The target is a TIGR02444 family protein from Pseudoalteromonas.

Target sequence: MLSREDFWQFACEFYSRPQMQSRLLNLQDAAGKNINLCLLLCYLDTLALTITPDTLTALVKTAKQFDQAVLQPQRAIRHTLKTHHQDYQDYKKLRAAMLTAELELEKRQQVLLLETLKRFSFAPLQSCSNVLLYLSQSEYDALFNTADF

Starting antibody Fv, numbered sequentially along each chain: VH: EVQLVQSGAEVKKPGASVKVSCKASGYTYDDYIIHWVRQAPGQGLEWIGGILPKLGIAKYRQKFQGRVTMTADTSTSTVYMELSSLRSEDTAVYYCARDGSPEYVPDGYIDFEVWGQGTLVTVSS VL: DVQVTQSPSSLSASVGDRVTITCRSSQSVTYSDDDDNLSWYLHKPGKAPQLLIYEASLRDSGVPDRFSGSGSGTDFTLTISSLQPEDFATYYCMQDYDSIVTFGQGTKVEIK

Predicted structure:
Amino acid sequence: MLSREDFWQFACEFYSRPQMQSRLLNLQDAAGKNINLCLLLCYLDTLALTITPDTLTALVKTAKQFDQAVLQPQRAIRHTLKTHHQDYQDYKKLRAAMLTAELELEKRQQVLLLETLKRFSFAPLQSCSNVLLYLSQSEYDALFNTADF
Amino acid sequence: EVQLVQSGAEVKKPGASVKVSCKASGYTYDDYIIHWVRQAPGQGLEWIGGILPKLGIAKYRQKFQGRVTMTADTSTSTVYMELSSLRSEDTAVYYCARDGSPEYVPDGYIDFEVWGQGTLVTVSS
Amino acid sequence: DVQVTQSPSSLSASVGDRVTITCRSSQSVTYSDDDDNLSWYLHKPGKAPQLLIYEASLRDSGVPDRFSGSGSGTDFTLTISSLQPEDFATYYCMQDYDSIVTFGQGTKVEIK
Repeated sequence: MLSREDFWQFACEFYSRPQMQSRLLNLQDAAGKNINLCLLLCYLDTLALTITPDTLTALVKTAKQFDQAVLQPQRAIRHTLKTHHQDYQDYKKLRAAMLTAELELEKRQQVLLLETLKRFSFAPLQSCSNVLLYLSQSEYDALFNTADF
Repeated sequence: EVQLVQSGAEVKKPGASVKVSCKASGYTYDDYIIHWVRQAPGQGLEWIGGILPKLGIAKYRQKFQGRVTMTADTSTSTVYMELSSLRSEDTAVYYCARDGSPEYVPDGYIDFEVWGQGTLVTVSS
Repeated sequence: DVQVTQSPSSLSASVGDRVTITCRSSQSVTYSDDDDNLSWYLHKPGKAPQLLIYEASLRDSGVPDRFSGSGSGTDFTLTISSLQPEDFATYYCMQDYDSIVTFGQGTKVEIK
């Protein structure tokens, strides 16, 4: 039912919408929100699939553990190489390889989130966005409402 | 070696359409966004839009919305840009260029290291 | 869309001169400390544009070290420390914030 490929396609399409890239990156940078988790919750909303707070707690833990152990260290290494090793003869090749690896690690986090989600049942909650379980109202409005930046 | 090879020069009348091709080789074709940039005589460079061939997702500069369509044919590793309702000010050299980052989800940068050779499109009555 | 403005529009210079070109964006094109969405291109008639500088300050492979880029946020600079005969061309800055691309109007560098 929820395929890795369909979630990835949704993520790419959602991310391509006007101003969405900068809004998601701002949530990550200013509020510490995980972009893949935001995208998953948006995706579940489009499917009318509602999660419980217990499910969200598990998803946040899954995202945070992979961020801390893998993605943040990888990004830190890439930034160190840019700062101190940009004059290395093959720096651009090295940068490209690291960005390709980071992309695959982002896809891995999506897999881990979907695996975590499978361990829980959905609820018939129809009036509230899954995104509002994770984002405050002001954060939600910043993502979806151009008038209230 | 990464290469982008474009179709040949075109001469069109106002109101017609033109379809320019860009054939890719030397990399995993459908994983990279292909962009289109033009330069009219005496003018600067102008971005038209781009397409991710794997998913068929295209993004266009607002100026061209409604007149441009980008498509991809994965069986031939070819991207197409079609511009309709041509006017004399559409006379330009049209370039395809590859995004430096493979398929997009956050932290990617657009840099155009690889360019096609350019296609002259002349719109004259 | 984010607009970028180059200065000057043209300049005349001699071989060996130091050349500085500026680019100003209508809003910040920087996502975090290191993520400047600005690049510089060289363009000669009859040839495809050539990438010189990406991420504001990084030289593309094979670009001579006389080319340097600097800046962040809204203000960016391309410097050619000692102009060579092959450097007479038109230079463009390019921003890619939110994956929408805008070029500056160009700076033509002509032989004096």

Nothing here is measured experimentally; all structures and binding effects are computational predictions.

## Variant 1

Heavy p.Tyr104Val replaces a ring resting on target Tyr15, and light p.Asp60Asn neutralizes an acid paired with target Lys92. The combination is predicted to be neutral, so the starting design remains the incumbent. Heavy Val104 only grazes target Trp8 and Leu103, while light Asn60 stays against Lys92 without the salt bridge. Neither original interaction appears essential.

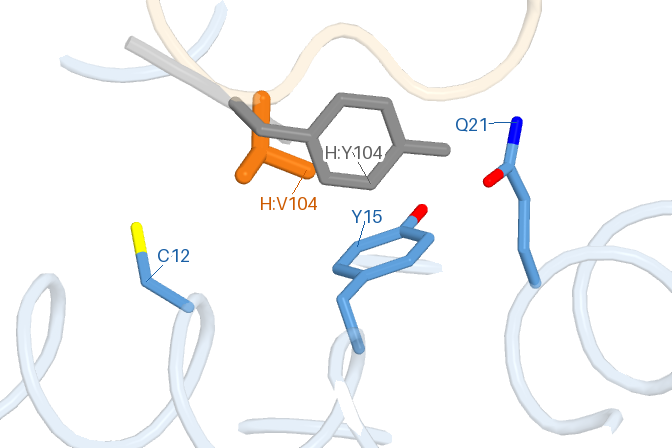
Heavy p.Tyr104Val, with the old side chain gray, the new one orange, and target Cys12, Tyr15 and Gln21 blue. Dashes in these pictures mark polar contacts in a single prediction; some don't hold up in repeat predictions, and the text doesn't count them.

## Variant 2

Heavy p.Ile57Tyr changes a residue lying on target Cys12 and Glu13, and heavy p.Pro102Ile changes one against target Leu103. Predicted binding is weaker, and both are dropped. Heavy Tyr57 keeps the same partners, but heavy Ile102 just brushes target Thr100 and Leu103. Looser packing or loss of proline's backbone restraint may be responsible, although the two mutations cannot be separated.

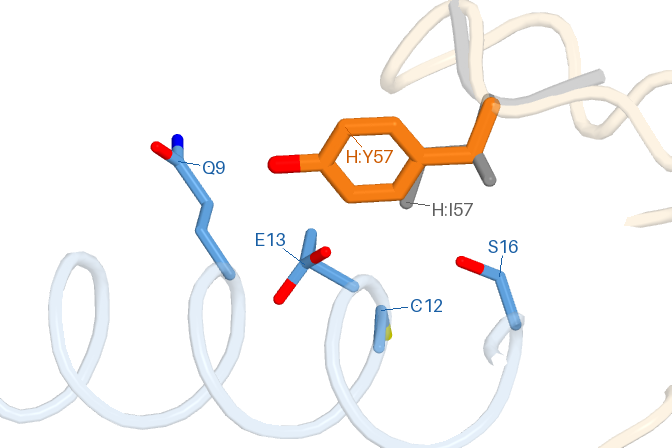
Heavy p.Ile57Tyr beside target Gln9, Cys12, Glu13 and Ser16.

## Variant 3

Heavy p.Pro106Met alters a contact with target Ile35. Light p.Asp34Thr replaces a residue that touches target His79 and hydrogen-bonds through its backbone to target Lys82. The pair is predicted to be tolerated, without displacing the incumbent. Heavy Met106 reaches target Tyr15, Ile35 and Glu106 and makes a backbone hydrogen bond to Tyr15, whereas light Thr34 scarcely meets Lys82. Gains and losses may cancel.

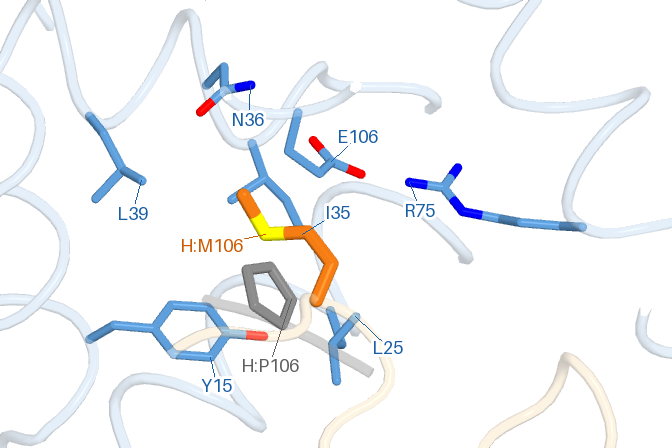
Heavy p.Pro106Met among target Tyr15, Ile35, Asn36, Leu39 and Glu106.

## Variant 4

Light p.Tyr31Leu removes a ring covering target Gln21, Ser22 and Leu25, and light p.Asp34Gly strips the side chain beside target His79 and Lys82. Predicted binding is essentially unchanged, and neither is kept. Light Leu31 holds on to Ser22 and Leu25, while light Gly34 has no lasting contact. New hydrogen bonds, from the heavy Gly108 backbone to target Gln21 and from heavy Tyr109 to target Arg95, may compensate.

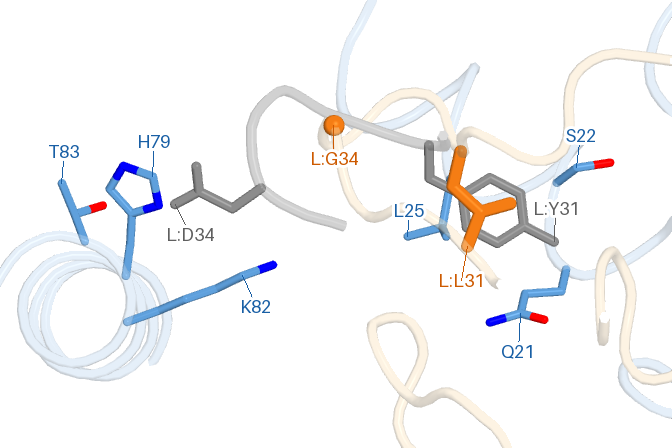
Light p.Tyr31Leu and p.Asp34Gly with target Gln21, Ser22, Leu25, His79 and Lys82.

## Variant 5

Light p.Leu58Tyr enlarges a residue set against target Lys82, Gln86 and Tyr91. Light p.Asp98Leu replaces an acid that touches target Gln19 and hydrogen-bonds to both the side chain and backbone of target Ser22. This variant is predicted to bind far more weakly and is discarded. Light Tyr58 engages only Gln86, with a hydrogen bond. Light Leu98 still touches Ser22 but loses both hydrogen bonds, and light Tyr31 and Tyr97 also lose that serine, suggesting that the aspartate organizes this patch.

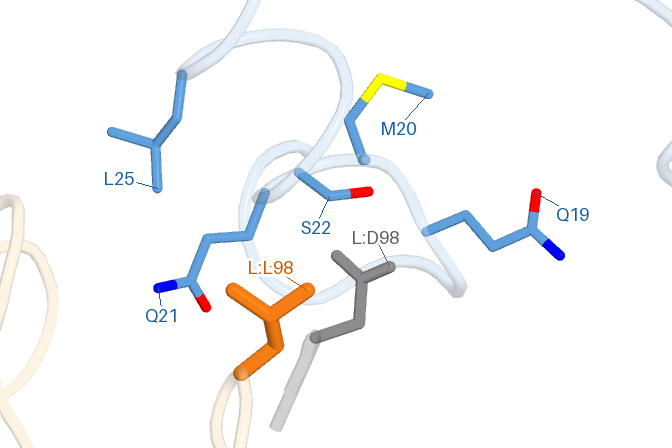
Light p.Asp98Leu near target Gln19, Gln21, Ser22 and Leu25.

## Variant 6

Heavy p.Tyr104Met puts a flexible chain in place of the ring on target Tyr15, alongside light p.Asp34Gly at the contact with target His79 and Lys82. The effect is predicted to be neutral, and the incumbent stands. Heavy Met104 spreads over target Trp8, Ala11, Cys12 and Tyr15. Light Gly34 disengages while light Ser32 and Asp33 pick up target Asp29, so this loop may simply trade contacts.

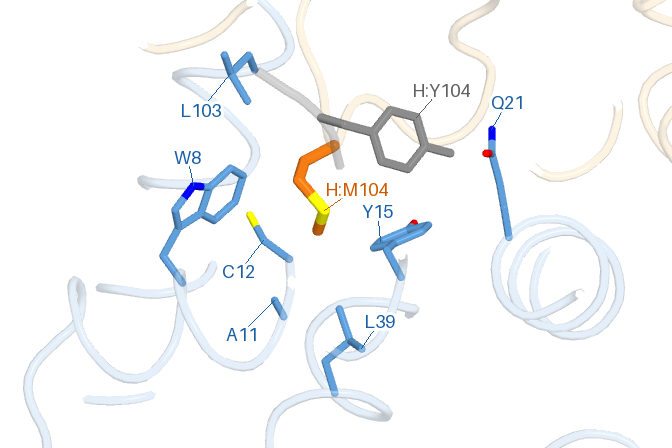
Heavy p.Tyr104Met with target Trp8, Ala11, Cys12, Tyr15 and Gln21.

## Variant 7

Heavy p.Tyr104Met now accompanies light p.Tyr31Leu. The heavy tyrosine contacts target Tyr15, and the light one contacts target Gln21, Ser22 and Leu25. Losing both rings is predicted to be tolerated, but neither mutation is adopted. Heavy Met104 again covers target Trp8, Ala11, Cys12 and Tyr15, and light Leu31 retains its predecessor's partners. Nonaromatic side chains seem adequate at both sites, though the broader packing brings no evident gain.

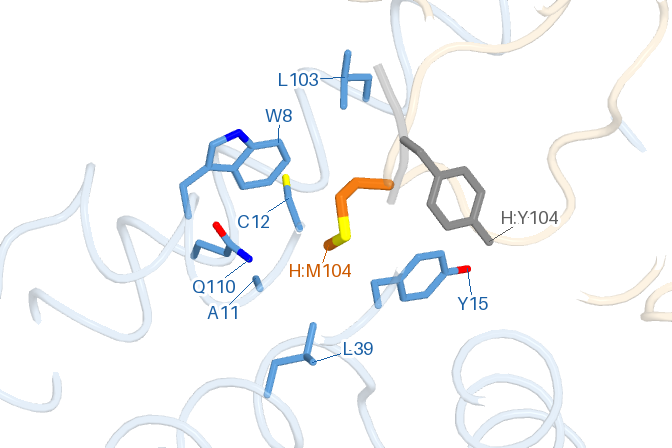
Heavy p.Tyr104Met amid target Trp8, Ala11, Cys12, Tyr15 and Gln110.

## Variant 8

Light p.Leu58Glu introduces charge where leucine meets target Lys82, Gln86 and Tyr91, and light p.Ser61Trp enlarges a residue skimming target Lys92. Together they are predicted to be deleterious and are set aside. Light Glu58 keeps only Gln86, forming no salt bridge with Lys82, and light Trp61 leans on target Gln89. An unpaired acid or excess bulk could explain the cost.

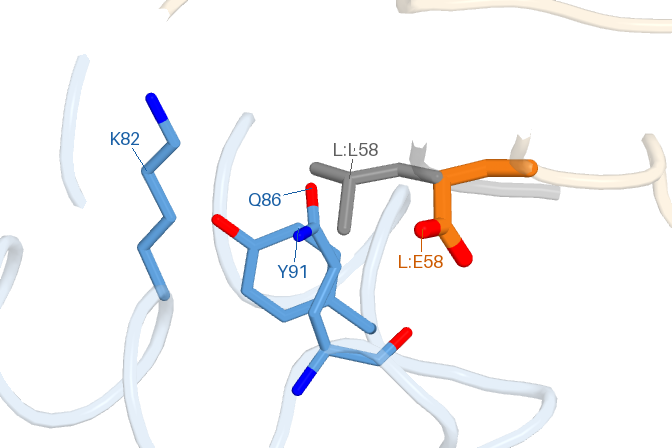
Light p.Leu58Glu beside target Lys82, Gln86 and Tyr91.

## Variant 9

Heavy p.Tyr104Trp expands the ring on target Tyr15, and light p.Glu55Gln removes a charge bridging target Lys82 and Arg95. Predicted binding stays about level, leaving the incumbent in place. Heavy Trp104 makes only glancing contact with target Cys12 and Tyr15. Light Gln55 hydrogen-bonds to Lys82, which may partly replace the salt bridges.

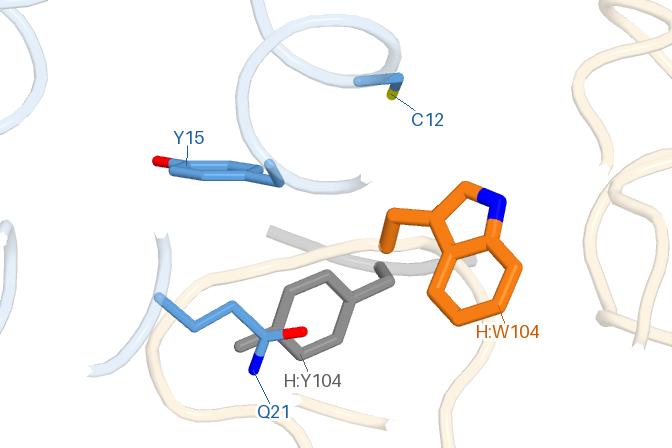
Heavy p.Tyr104Trp near target Cys12, Tyr15 and Gln21.

## Variant 10

Light p.Ser32Gly and light p.Ser61Lys replace serines that lightly touch target Asp29 and Lys92, respectively. The pair is predicted to be damaging and is not retained. Light Gly32 has no stable contact, while light Lys61 gains a salt bridge to target Asp90. The contacts do not readily explain the decline, although exposed salt bridges often contribute little.

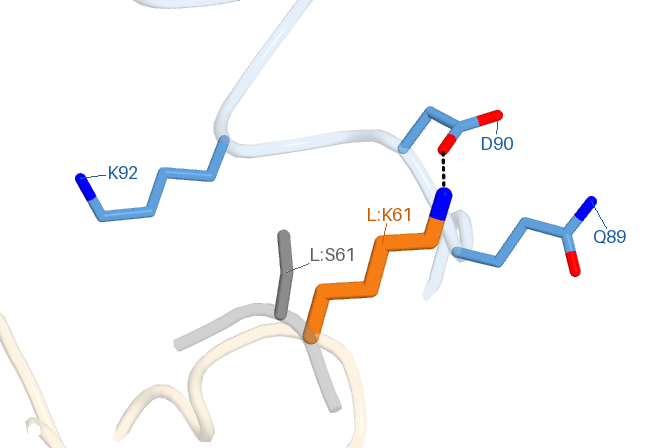
Light p.Ser61Lys with target Gln89, Asp90 and Lys92.

## Variant 11

Light p.Leu58Asp places a short acid at the contact with target Lys82, Gln86 and Tyr91. Light p.Asp98Gln lengthens and neutralizes the residue that touches target Gln19 and hydrogen-bonds to target Ser22. Predicted binding is much weaker, and the incumbent stays. The complex cannot be modelled reliably, so new contacts are unknown. As in variant 5, losing light Asp98 is a plausible cause, but light position 58 changes both times.

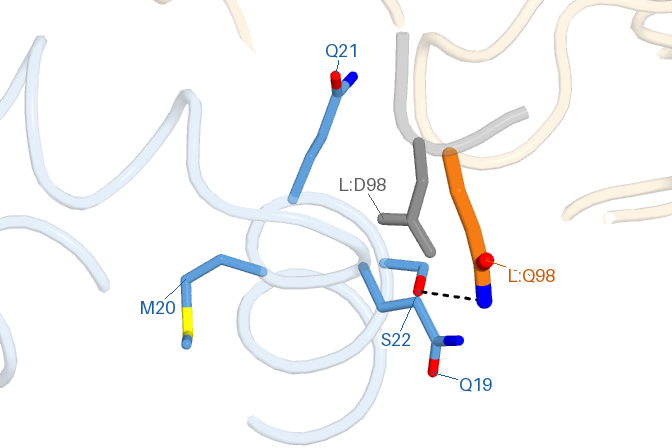
Light p.Asp98Gln with target Gln19, Met20, Gln21 and Ser22.

## Variant 12

Heavy p.Asp107Ser removes a negative charge close to target Glu102, and heavy p.Tyr109Arg replaces a ring grazing target Arg95. The result is predicted to be neutral, and neither carries forward. Heavy Ser107 hydrogen-bonds to target Arg78 and Glu102, while heavy Arg109 finds no steady partner. Relief of one repulsion may be offset by placing a positive charge near Arg95.

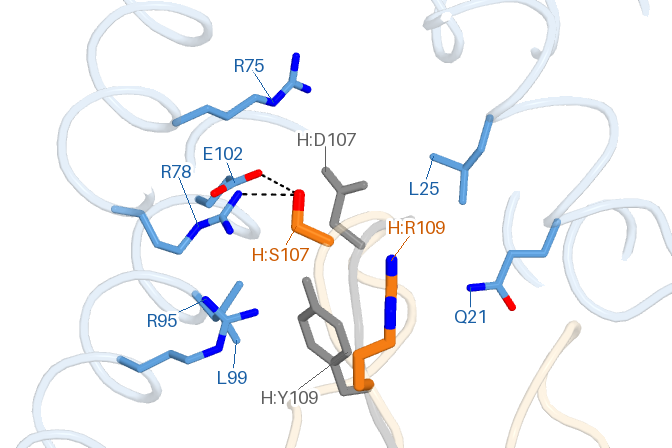
Heavy p.Asp107Ser and p.Tyr109Arg among target Arg75, Arg78, Arg95 and Glu102.

## Variant 13

Heavy p.Tyr104Lys charges the position against target Tyr15, and light p.Ser61Lys does likewise at the fringe of target Lys92. The variant is predicted to bind more weakly and is dropped. Heavy Lys104 hardly reaches target Tyr15 and Leu103, and light Lys61 again pairs with target Asp90. Lysine may suit the nonpolar patch poorly, though the light mutation shared with variant 10 is also suspect.

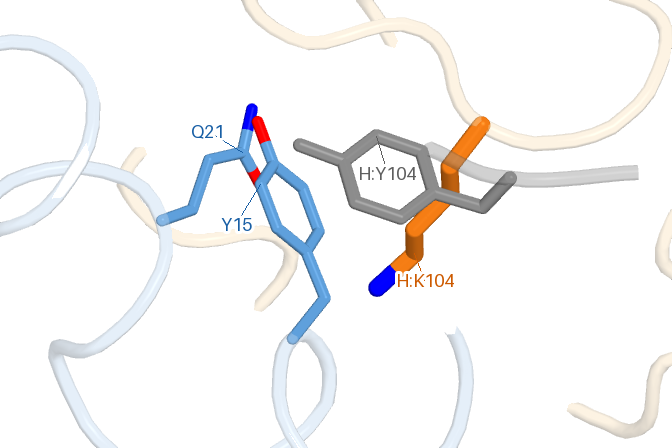
Heavy p.Tyr104Lys beside target Tyr15 and Gln21.

## Variant 14

Light p.Ser57Tyr enlarges a residue just touching target Gln86, and light p.Asp60Thr replaces the salt-bridge partner of target Lys92. These mutations are predicted to be tolerated, with no change of incumbent. Light Tyr57 merely skims target Lys82 and Gln86, and light Thr60 loses steady contact. As in variant 1, this salt bridge looks dispensable.

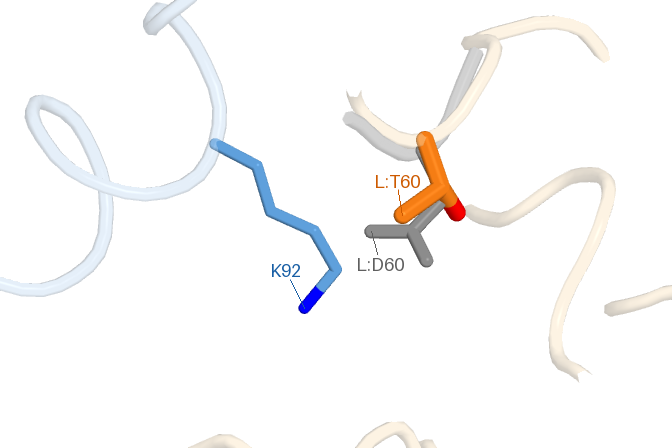
Light p.Asp60Thr and target Lys92.

## Variant 15

Light p.Leu58Gly deletes the side chain against target Lys82, Gln86 and Tyr91, while light p.Ser61Thr adds a methyl group to a residue brushing target Lys92. Little changes in predicted binding, and the starting design remains the incumbent. Light Gly58 grazes Gln86, light Thr61 still brushes Lys92, and light Glu55 gains packing against Lys82. The leucine's contacts therefore seem replaceable, and their loss alone is unlikely to explain the earlier declines.

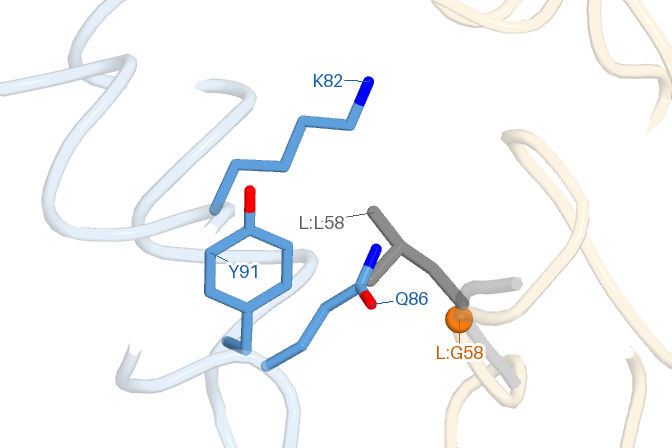
Light p.Leu58Gly near target Lys82, Gln86 and Tyr91.

## Variant 16

Heavy p.Tyr104Ile substitutes a branched chain for the ring on target Tyr15, and heavy p.Pro106Phe installs an aromatic ring where proline meets target Ile35. The pair is predicted to be beneficial, and this variant becomes the incumbent. Heavy Ile104 lies on target Cys12 and Tyr15. Heavy Phe106 nestles among target Trp8, Tyr15, Ile35, Asn36, Leu39 and Glu106, with a backbone hydrogen bond to Tyr15. Filling this largely hydrophobic pocket more fully than proline or methionine plausibly helps, but neither mutation is tested alone.

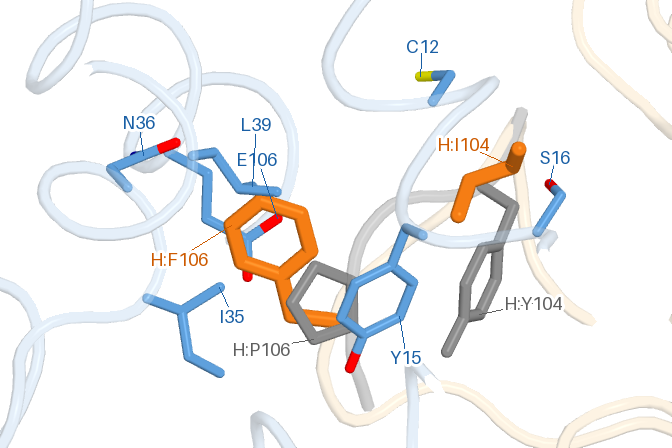
Heavy p.Pro106Phe and p.Tyr104Ile with target Cys12, Tyr15, Ile35, Asn36, Leu39 and Glu106.

## Variant 17

In the new incumbent, heavy p.Tyr109Thr replaces a ring now resting on target Arg95, and light p.Leu58Val shortens a residue touching target Lys82 and Gln86. Predicted binding is stronger, and both mutations are kept. Heavy Thr109 hydrogen-bonds to Arg95, and light Val58 adds target Tyr91 to the leucine's contacts. Salt bridges form from heavy Asp111 to Arg95 and from light Asp36 to Lys82, while that from heavy Glu113 to target Lys92 disappears. The smaller side chains may jointly let nearby acids approach this basic surface.

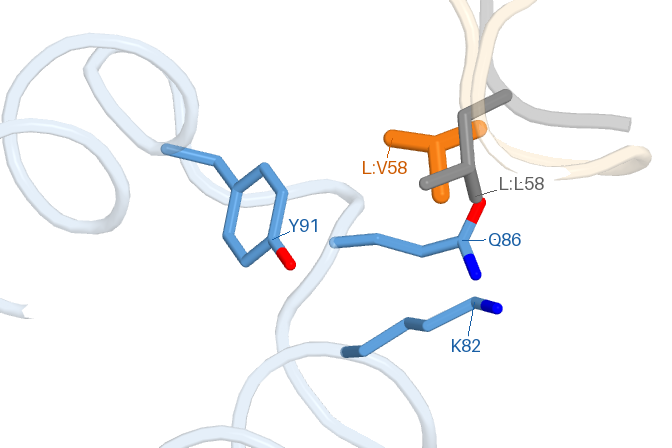
Light p.Leu58Val beside target Lys82, Gln86 and Tyr91.

## What the predictions favor

The best design is variant 17, carrying heavy p.Tyr104Ile, p.Pro106Phe and p.Tyr109Thr with light p.Leu58Val. It is predicted to bind far more tightly than the starting design, and its interface is modelled with confidence.

Final sequence: VH: EVQLVQSGAEVKKPGASVKVSCKASGYTYDDYIIHWVRQAPGQGLEWIGGILPKLGIAKYRQKFQGRVTMTADTSTSTVYMELSSLRSEDTAVYYCARDGSPEIVFDGTIDFEVWGQGTLVTVSS VL: DVQVTQSPSSLSASVGDRVTITCRSSQSVTYSDDDDNLSWYLHKPGKAPQLLIYEASVRDSGVPDRFSGSGSGTDFTLTISSLQPEDFATYYCMQDYDSIVTFGQGTKVEIK

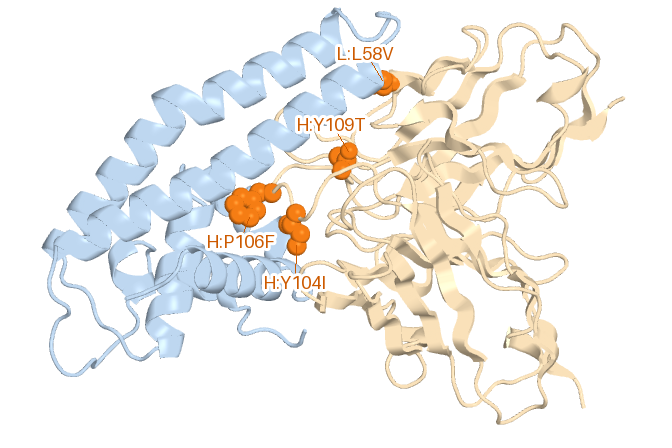
The whole final complex, with the target pale blue, the binder pale orange and the mutated side chains as orange spheres.

The predictions favor hydrophobic packing around target Tyr15, Ile35 and Leu39, supplied by phenylalanine at heavy 106 together with isoleucine at heavy 104. Other uncharged replacements at heavy 104 appear tolerated without gain. Against target Lys82 and Arg95, they favor a small hydrogen-bonding residue at heavy 109 paired with a compact nonpolar one at light 58, with acids nearby. Light Asp98 appears worth preserving for its hydrogen bonds to target Ser22, whereas the salt bridges of light Glu55 and Asp60 seem less important.

The predictions disfavor combinations that replace light Asp98, put an acid or tyrosine at light 58, put lysine or tryptophan at light 61, or pair tyrosine at heavy 57 with isoleucine at heavy 102. Because every variant changes two residues, each preference for a single position remains an inference.